Building a nanobody against the ribosomal protein Rpl7ae

The target is Rpl7ae, a ribosomal protein from the microsporidian family Enterocytozoonidae. The binder is a nanobody, and its residues are numbered sequentially along the chain shown, not by an antibody scheme.

Target sequence: MEQREILSEKKSAVLFKLIGEYHNSKNIKKGINETIKAIKDGSALCVVLANDSVPMCLTDSITLLCEQQGTSYVYVQSKDSLGKACKLPLDTISVAIVEKKNEDNTRLNKDFSEFL
Starting nanobody: DVQLVESGGGLVQPGGSLRLSCAASGRTFDDYLTGWFRQAPGKEREFVVAILWDGTTLDAVSLEGRFTISRDNAKNTVYLQINSLRPEDTAVYYCASLNVESDYYHSSLDEGFYWGQGTLVTVSS

Computed backbone of the complex, before any changes:
């Protein structure tokens, strides 16, 4: 049984700040359906998943798709924290950080590269 | 309302095969992620297979390709073909379909699947 690797609290906080900025620049998609669409169309740079989904296996279809498509993914501990990072009053178990086709993505790619 | 009704469970011998069905009302499967999950006694529910709206399938690697999902859009039904059955495959099998309204509202119910009531498969000699 593979163990999930969850980002540390420190790295999660940095990621959540970036997610807030990406929300403002419309570089994120929220929720399972929009995340899957972003993976399939190649726009997803990275997928952020919450480790406390119930049942925990809900995210397994997403990670299998990520592995098939070559899309990076990370786990954070809490769907509550992820939802708040997205400026929502609700929990969120998946978010895709996305490129925009017809726009300059240089800043986005630089910021995310330095995060990793 | 979306309703999912599984059928086809039963008692089978090791090495046998079984085909489960999941009929949907209130939606069509060709617009949504649909899948099969299972829960063995004393264990957590686990992912088995899924099919995407474009026909792409996703299989749990640990099941060694013994489980195949297919979809018949005319009957609004998905199937699970289980081959080379083993005693450890004994479980309640659940059909699930993604609830797109959860995605719109970003709900904590990203347990955001509609679930059927399950059908029992018992593998025993």
């Amino acid at each position: 049984m593979e163990q999930r690797e969850i980002l540390s609290e420190k790295k999660s906080a940095v990621l959540f700040k970036l997610i807030g900025e990406y929300h403002n620049s419309k570089n994120i998609k929220k929720g399972i359906n929009e995340t899957i669409k972003a993976i399939k169309d190649g726009s997803a740079l990275c997928v952020v998943l919450a480790n406390d989904s119930v049942p925990m296996c809900l995210t397994d279809s997403i990670t299998l798709l990520c592995e098939q498509q070559g899309t990076s993914y990370v786990y954070v501990q809490s769907k509550d924290s992820l939802g708040k990072a997205c400026k929502l009053p609700l929990d969120t178990i998946s978010v895709a950080i996305v490129e925009k086709k017809n726009e300059d993505n240089t800043r986005l790619n630089k910021d995310f590269s330095e995060f990793l | 309302d979306v309703q999912l009704v599984e059928s086809g469970g039963g008692l089978v011998q090791p090495g046998g095969s079984l085909r489960l069905s999941c009929a949907a009302s209130g939606r069509t499967f060709d617009d949504y992620l649909t899948g099969w999950f299972r829960q063995a006694p004393g264990k957590e529910r686990e992912f088995v297979v899924a099919i995407l709206w474009d026909g792409t399938t996703l299989d749990a690697v640990s099941l060694e390709g013994r489980f195949t999902i297919s979809r018949d859009n005319a009957k609004n039904t998905v199937y699970l073909q289980i081959n080379s059955l083993r005693p450890e495959d004994t479980a309640v099998y659940y059909c699930a379909s993604l609830n797109v309204e959860s995605d719109y509202y970003h709900s904590s119910l990203d347990e955001g699947f509609y679930w059927g009531q399950g059908t029992l498969v018992t593998v025993s000699s």

Every structure and outcome here is computed, not measured: changes in binding come from how a structure prediction model rates each variant's interface.

The site on the target combines greasy and charged surface. One helix offers Ile32, Asn33, Ile36, Lys37 and Lys40; a second offers Cys57, Leu58, Asp60, Ser61, Leu64 and Leu65. Loops add Gly31, Pro55 and the stretch from Leu88 to Ile93. In the starting model, the binder's Leu52 and Leu58 (CDR2) pack against the helices, Asp54 forms a salt bridge with target Lys40, and Thr56 hydrogen-bonds to the same lysine. In CDR3, Leu98 and Asp103 meet Ile32 and Asn33, Tyr105 rests on Leu90, and Phe113 covers Leu58.

Each variant below is compared with the reference, meaning the best design so far.

1. Our model estimates that p.Leu98Pro/p.Asp103Tyr/p.Ser108His/p.Asp110Val, all in CDR3, boosts binding, and this variant becomes the reference. Pro98 still packs on target Ile32 and Asn33. Asp103 had hydrogen-bonded to the backbone of those two residues, whereas Tyr103 has no steady contact. His108 has none either, and Val110 only grazes Val54. The pose shifts, bringing backbone hydrogen bonds from binder Asp31 and Leu33 to Asn33, and packing of Arg45 on Pro55. These new contacts may outweigh the lost ones, but the four substitutions cannot be ranked.

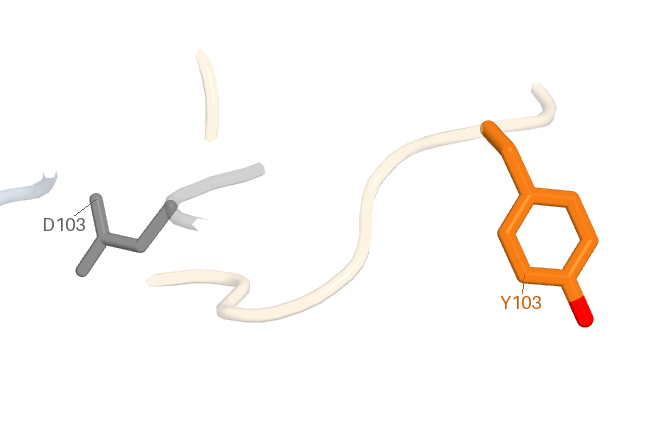
Close-up of p.Asp103Tyr, with the old side chain in gray and the new one in orange; no target residue, which would be blue, lies close enough to be drawn. Each close-up shows one of several predicted models, with close polar atoms joined by dashes; a bond that most other predictions lack is treated as absent in the text.

2. When p.Trp53Arg/p.Phe113Leu is introduced into the reference, predicted binding to the target declines sharply, so the reference stays. Trp53, in CDR2, had packed on target Asn33, Ile36 and Lys37, while Phe113, in CDR3, had covered Ile32 and Leu58. The model no longer settles on a reliable arrangement, so the new contacts cannot be read. Both substitutions remove an aromatic ring from the interface, a plausible cause, though the pair cannot be separated.

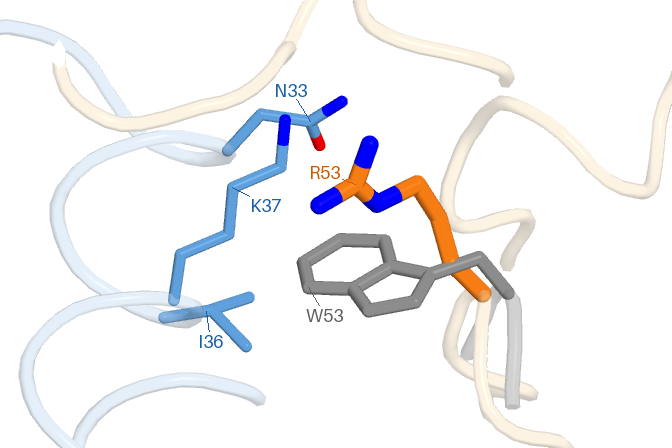
Close-up of p.Trp53Arg beside target residues Asn33, Ile36 and Lys37.

3. Should p.Asp31Gly/p.Tyr32Met/p.Leu52Ala/p.Leu58Phe be made, recognition of the target is predicted to deteriorate badly; the reference is kept. Asp31 had held Asn33 through its backbone, with Tyr32 just within reach of the same residue. Leu52 had packed on Ile36 and Lys40, and Leu58 on Ser61 and Leu65. None of the replacements can be placed with confidence. Trimming Leu52 to alanine probably sacrifices greasy contact, but with four changes at once the blame stays shared.

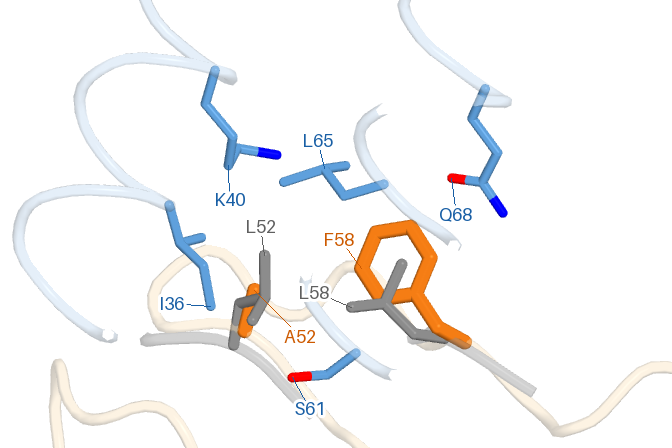
Close-up of p.Leu58Phe and p.Leu52Ala near target residues Ile36, Lys40, Ser61, Leu65 and Gln68.

4. p.Leu58His yields a binder that, compared to the reference, is predicted to grip the target far less firmly, and it is not carried forward. This single CDR2 substitution replaces the leucine that packs on target Ser61 and Leu65, and the model loses confidence in the whole binding arrangement. Histidine is more polar than leucine, so it is probably a poorer partner for Leu65.

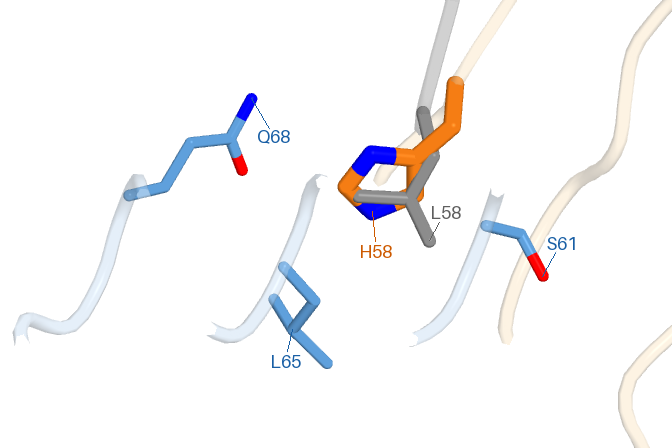
Close-up of p.Leu58His with target residues Ser61, Leu65 and Gln68.

5. Swapped into the reference, the p.Leu33Met/p.Tyr103Glu change boosts predicted binding to the target, and the variant becomes the new reference. Met33, in CDR1, keeps the backbone hydrogen bond to Asn33 and adds packing on Ile36. In CDR3, Tyr103 had no steady contact, while Glu103 comes marginally near Lys30. The extra greasy contact from methionine is the likelier contributor, though the opposite charges of Glu103 and Lys30 may help too.

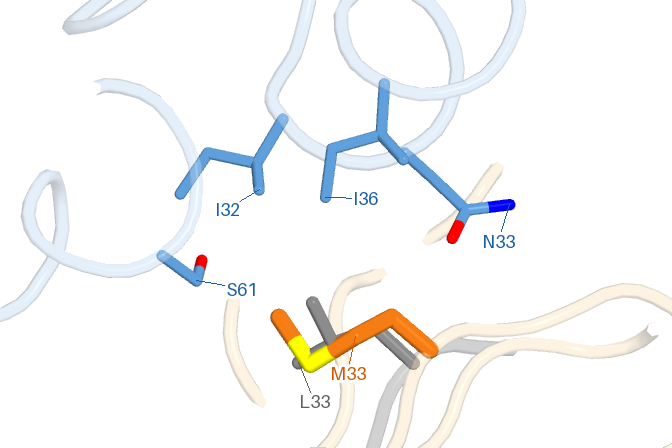
Close-up of p.Leu33Met with target residues Ile32, Asn33, Ile36 and Ser61.

6. The p.Tyr105Arg/p.Phe113Trp variant looks like a worse binder than the reference in the model's prediction, so the reference stands. Both positions are in CDR3. Tyr105 had packed on target Leu90, but Arg105 finds no steady partner. Trp113 keeps the contact with Ile32 and gives up the one with Leu58. The pose also moves, costing the Asp31 backbone hydrogen bond to Asn33 and the packing of binder Trp115 on Pro55. A charged arginine is probably ill suited to a leucine, but the two substitutions remain entangled.

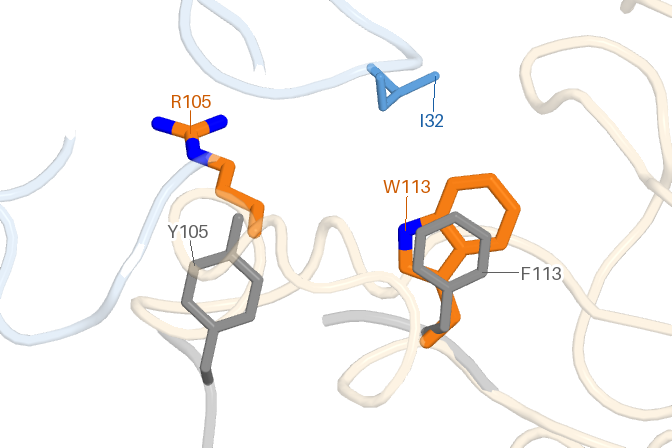
Close-up of p.Tyr105Arg and p.Phe113Trp with target residue Ile32.

7. Our model estimates that p.Tyr105Ile boosts binding, and the variant becomes the reference. The same CDR3 position now carries a smaller, fully greasy side chain, and its packing moves from target Leu90 to neighboring Leu88. As the only substitution, it can take the credit. An aliphatic side chain plausibly suits this leucine-bearing loop better than tyrosine, with its polar hydroxyl.

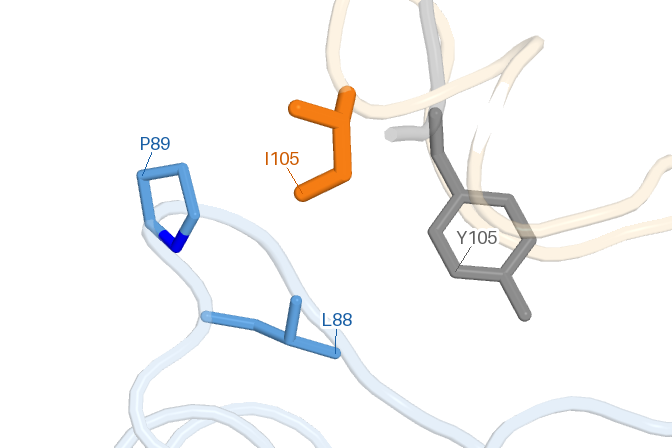
Close-up of p.Tyr105Ile with target residues Leu88 and Pro89.

8. When p.Val110Glu is introduced into the reference, predicted binding to the target declines, and the reference is unchanged. Val110, in CDR3, had packed on target Leu90, which Glu110 hardly meets. Other contacts vanish as well: the salt bridge from binder Asp31 to Lys37, and Glu111's packing on Gly31 and hydrogen bond to the backbone of Ile32. A negative charge is probably a poor match for Leu90.

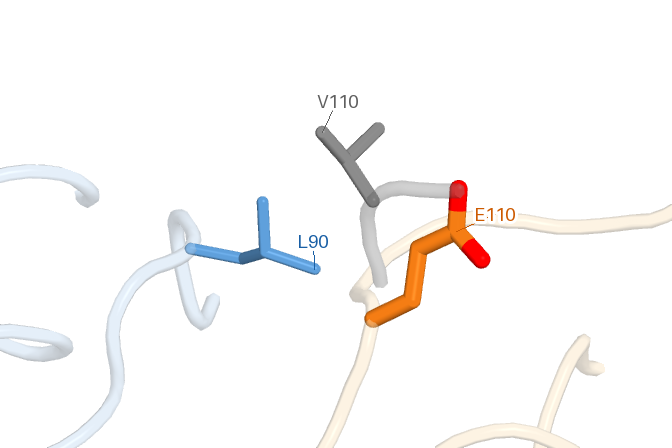
Close-up of p.Val110Glu with target residue Leu90.

9. Should p.Trp53Glu/p.Glu101Ile/p.Glu111Val/p.Gly112Thr be made, recognition of the target is predicted to deteriorate severely; the reference stays in place. Trp53 had packed on target Ile36, Lys37 and Lys40. Glu101 had formed a salt bridge with Lys30, and Glu111 had hydrogen-bonded to the backbone of Ile32, Ile93 and Ser94. Gly112 had made only slight contact with Leu58. No dependable pose remains. Neither isoleucine nor valine can replace the charged interactions of a glutamate, a likely part of the loss, but no single change can be singled out.

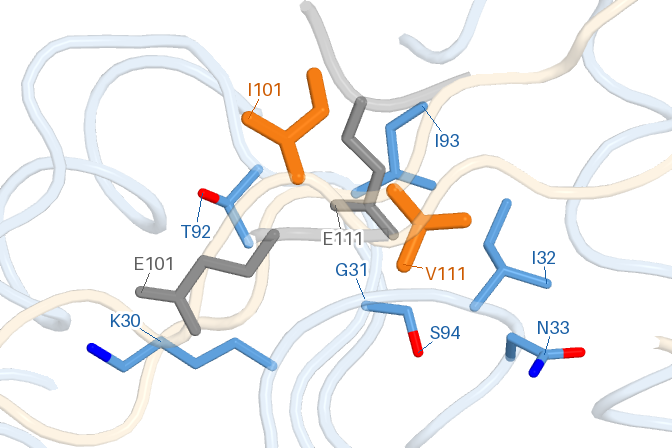
Close-up of p.Glu111Val and p.Glu101Ile near target residues Lys30, Gly31, Ile32, Asn33, Thr92, Ile93 and Ser94.

10. p.Leu58Phe/p.Tyr104Met/p.Val110Arg/p.Gly112Met yields a binder that, compared to the reference, is predicted to grip the target much less firmly, and it is set aside. Leu58 had packed on target Ser61 and Leu65, and Val110 on Leu90; Tyr104 and Gly112 had made only light contacts. The model finds no trustworthy arrangement for the variant. Placing a charged arginine opposite Leu90 probably hurts, as glutamate seems to there, but the other three changes may matter as much.

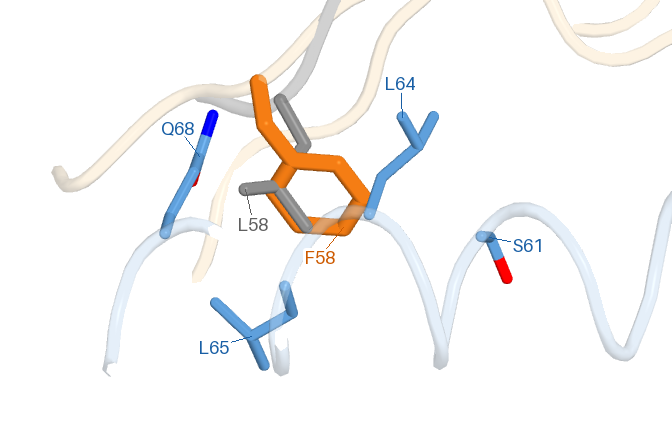
Close-up of p.Leu58Phe with target residues Ser61, Leu64, Leu65 and Gln68.

11. Swapped into the reference, the p.Asp54Glu change strongly impairs predicted binding to the target, so the reference remains. Asp54, in CDR2, forms a salt bridge with target Lys40, and Glu54 forms one too. The charge is the same and the side chain is just one carbon longer. The listed contacts therefore do not explain the size of the drop; perhaps the extra length is poorly tolerated.

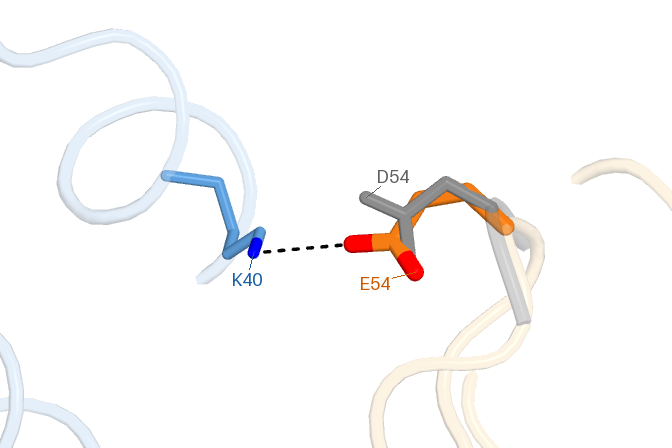
Close-up of p.Asp54Glu with target residue Lys40.

12. The p.Asp54Glu/p.Val110Glu variant looks like a far worse binder than the reference, according to the model, and is not adopted. Glu54 again keeps the salt bridge with target Lys40, while Glu110 loses Val110's packing on Leu90. Each substitution has also been predicted to weaken binding alone, so the combined result is consistent with both. Once more, the intact salt bridge offers no protection.

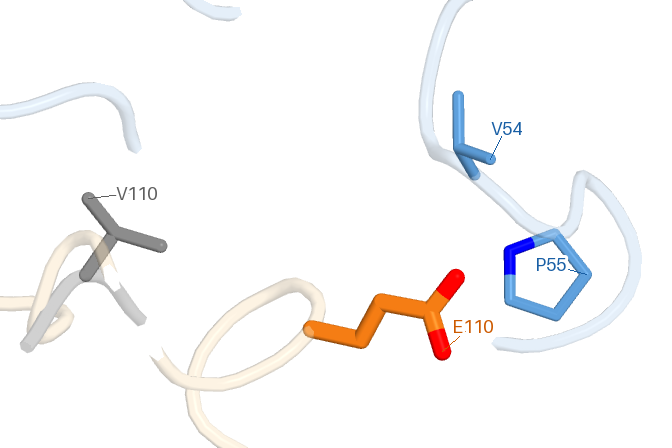
Close-up of p.Val110Glu with target residues Val54 and Pro55.

13. Our model estimates that p.His106Tyr greatly diminishes binding, leaving the reference as it is. This CDR3 residue has no steady contact with the target either before or after the substitution, so the contacts give no explanation. An indirect effect on the shape of the loop is possible, but nothing here demonstrates it.

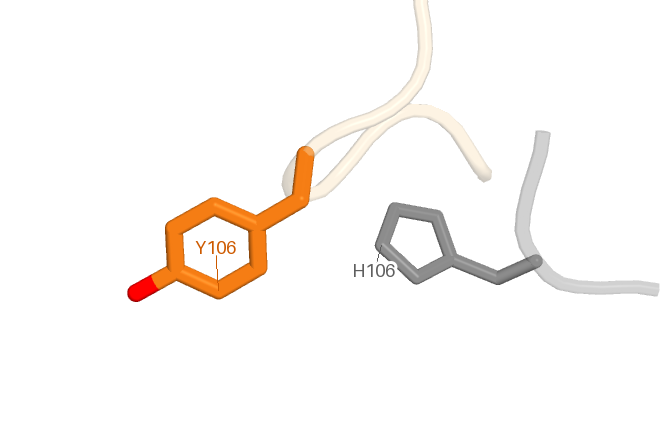
Close-up of p.His106Tyr, where no target residue is close enough to be drawn.

14. When p.His108Asn/p.Val110Glu is introduced into the reference, predicted binding to the target declines, and the reference holds. Neither His108 nor Asn108 has a steady contact. Glu110 gives up Leu90 and only skims Val54 and Leu58. Binder Glu111 swaps its contacts with Gly31 and Ile32 for new ones with Ser53, Val54 and Leu58, and Asp31 loses its salt bridge with Lys37. Since p.Val110Glu alone is also predicted to weaken binding, it probably accounts for at least part of the fall.

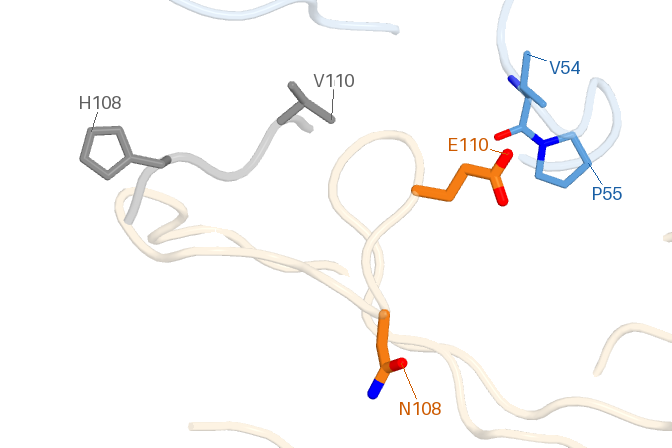
Close-up of p.Val110Glu and p.His108Asn with target residues Val54 and Pro55.

15. Should p.Asp31Leu/p.Thr56Trp/p.Leu58Ala/p.Pro98Gln be made, recognition of the target is predicted to deteriorate drastically, and the reference is retained. Asp31 had formed a salt bridge with target Lys37, Thr56 a hydrogen bond to Lys40, Leu58 packing on Ser61 and Leu65, and Pro98 packing on Ile32 and Asn33. The new side chains have no reliable placement. Leucine at 31 cannot form a salt bridge and alanine at 58 offers less greasy surface, so both are plausible culprits among the four.

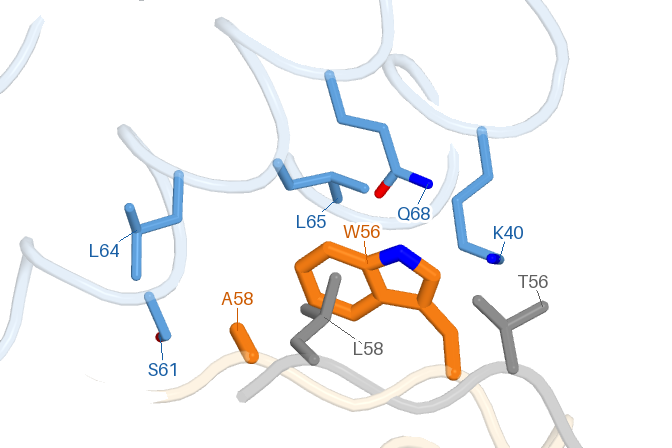
Close-up of p.Thr56Trp and p.Leu58Ala near target residues Lys40, Ser61, Leu64, Leu65 and Gln68.

The overall best is the variant from paragraph 7, predicted to bind far better than the starting nanobody, with moderate confidence in its interface. It differs from the start by p.Leu33Met/p.Leu98Pro/p.Asp103Glu/p.Tyr105Ile/p.Ser108His/p.Asp110Val.

Best design: DVQLVESGGGLVQPGGSLRLSCAASGRTFDDYMTGWFRQAPGKEREFVVAILWDGTTLDAVSLEGRFTISRDNAKNTVYLQINSLRPEDTAVYYCASPNVESEYIHSHLVEGFYWGQGTLVTVSS

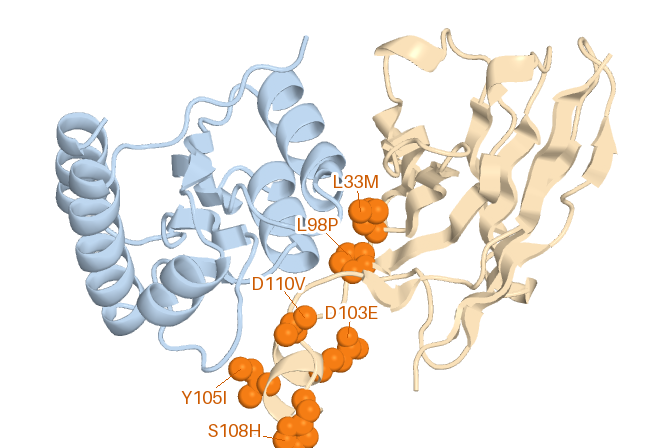
The whole complex, with the target in pale blue, the binder in pale orange and the side chains that differ from the start as orange spheres.

What does this target want from a binder? The predictions favor greasy side chains over its greasy patches. Leucine at 58 is the clearest case in CDR2: histidine alone is predicted to be very costly, and variants with phenylalanine or alanine there also fail, though always alongside other changes. Leu52, Trp53 and Phe113 look worth keeping for similar reasons, on less certain evidence. Methionine at 33 and proline at 98 belong to improved combinations. Isoleucine at 105 earns its place alone, and valine at 110 is favored over glutamate.

The target's lysines call for acidic partners in the right places: Asp31 for Lys37, Asp54 for Lys40 and Glu101 for Lys30. Thr56 adds a hydrogen bond to Lys40, and Glu111 reaches the target's backbone. Of these, only position 54 is tested alone, and there even glutamate is predicted to be a poor substitute.

The predictions advise against charge at 110, and probably at 105, and against polar replacements at 58. They also urge caution where contacts look uninformative: His106 touches nothing steadily, yet changing it to tyrosine is predicted to be very damaging. A preserved salt bridge, or a missing contact, does not make a substitution safe.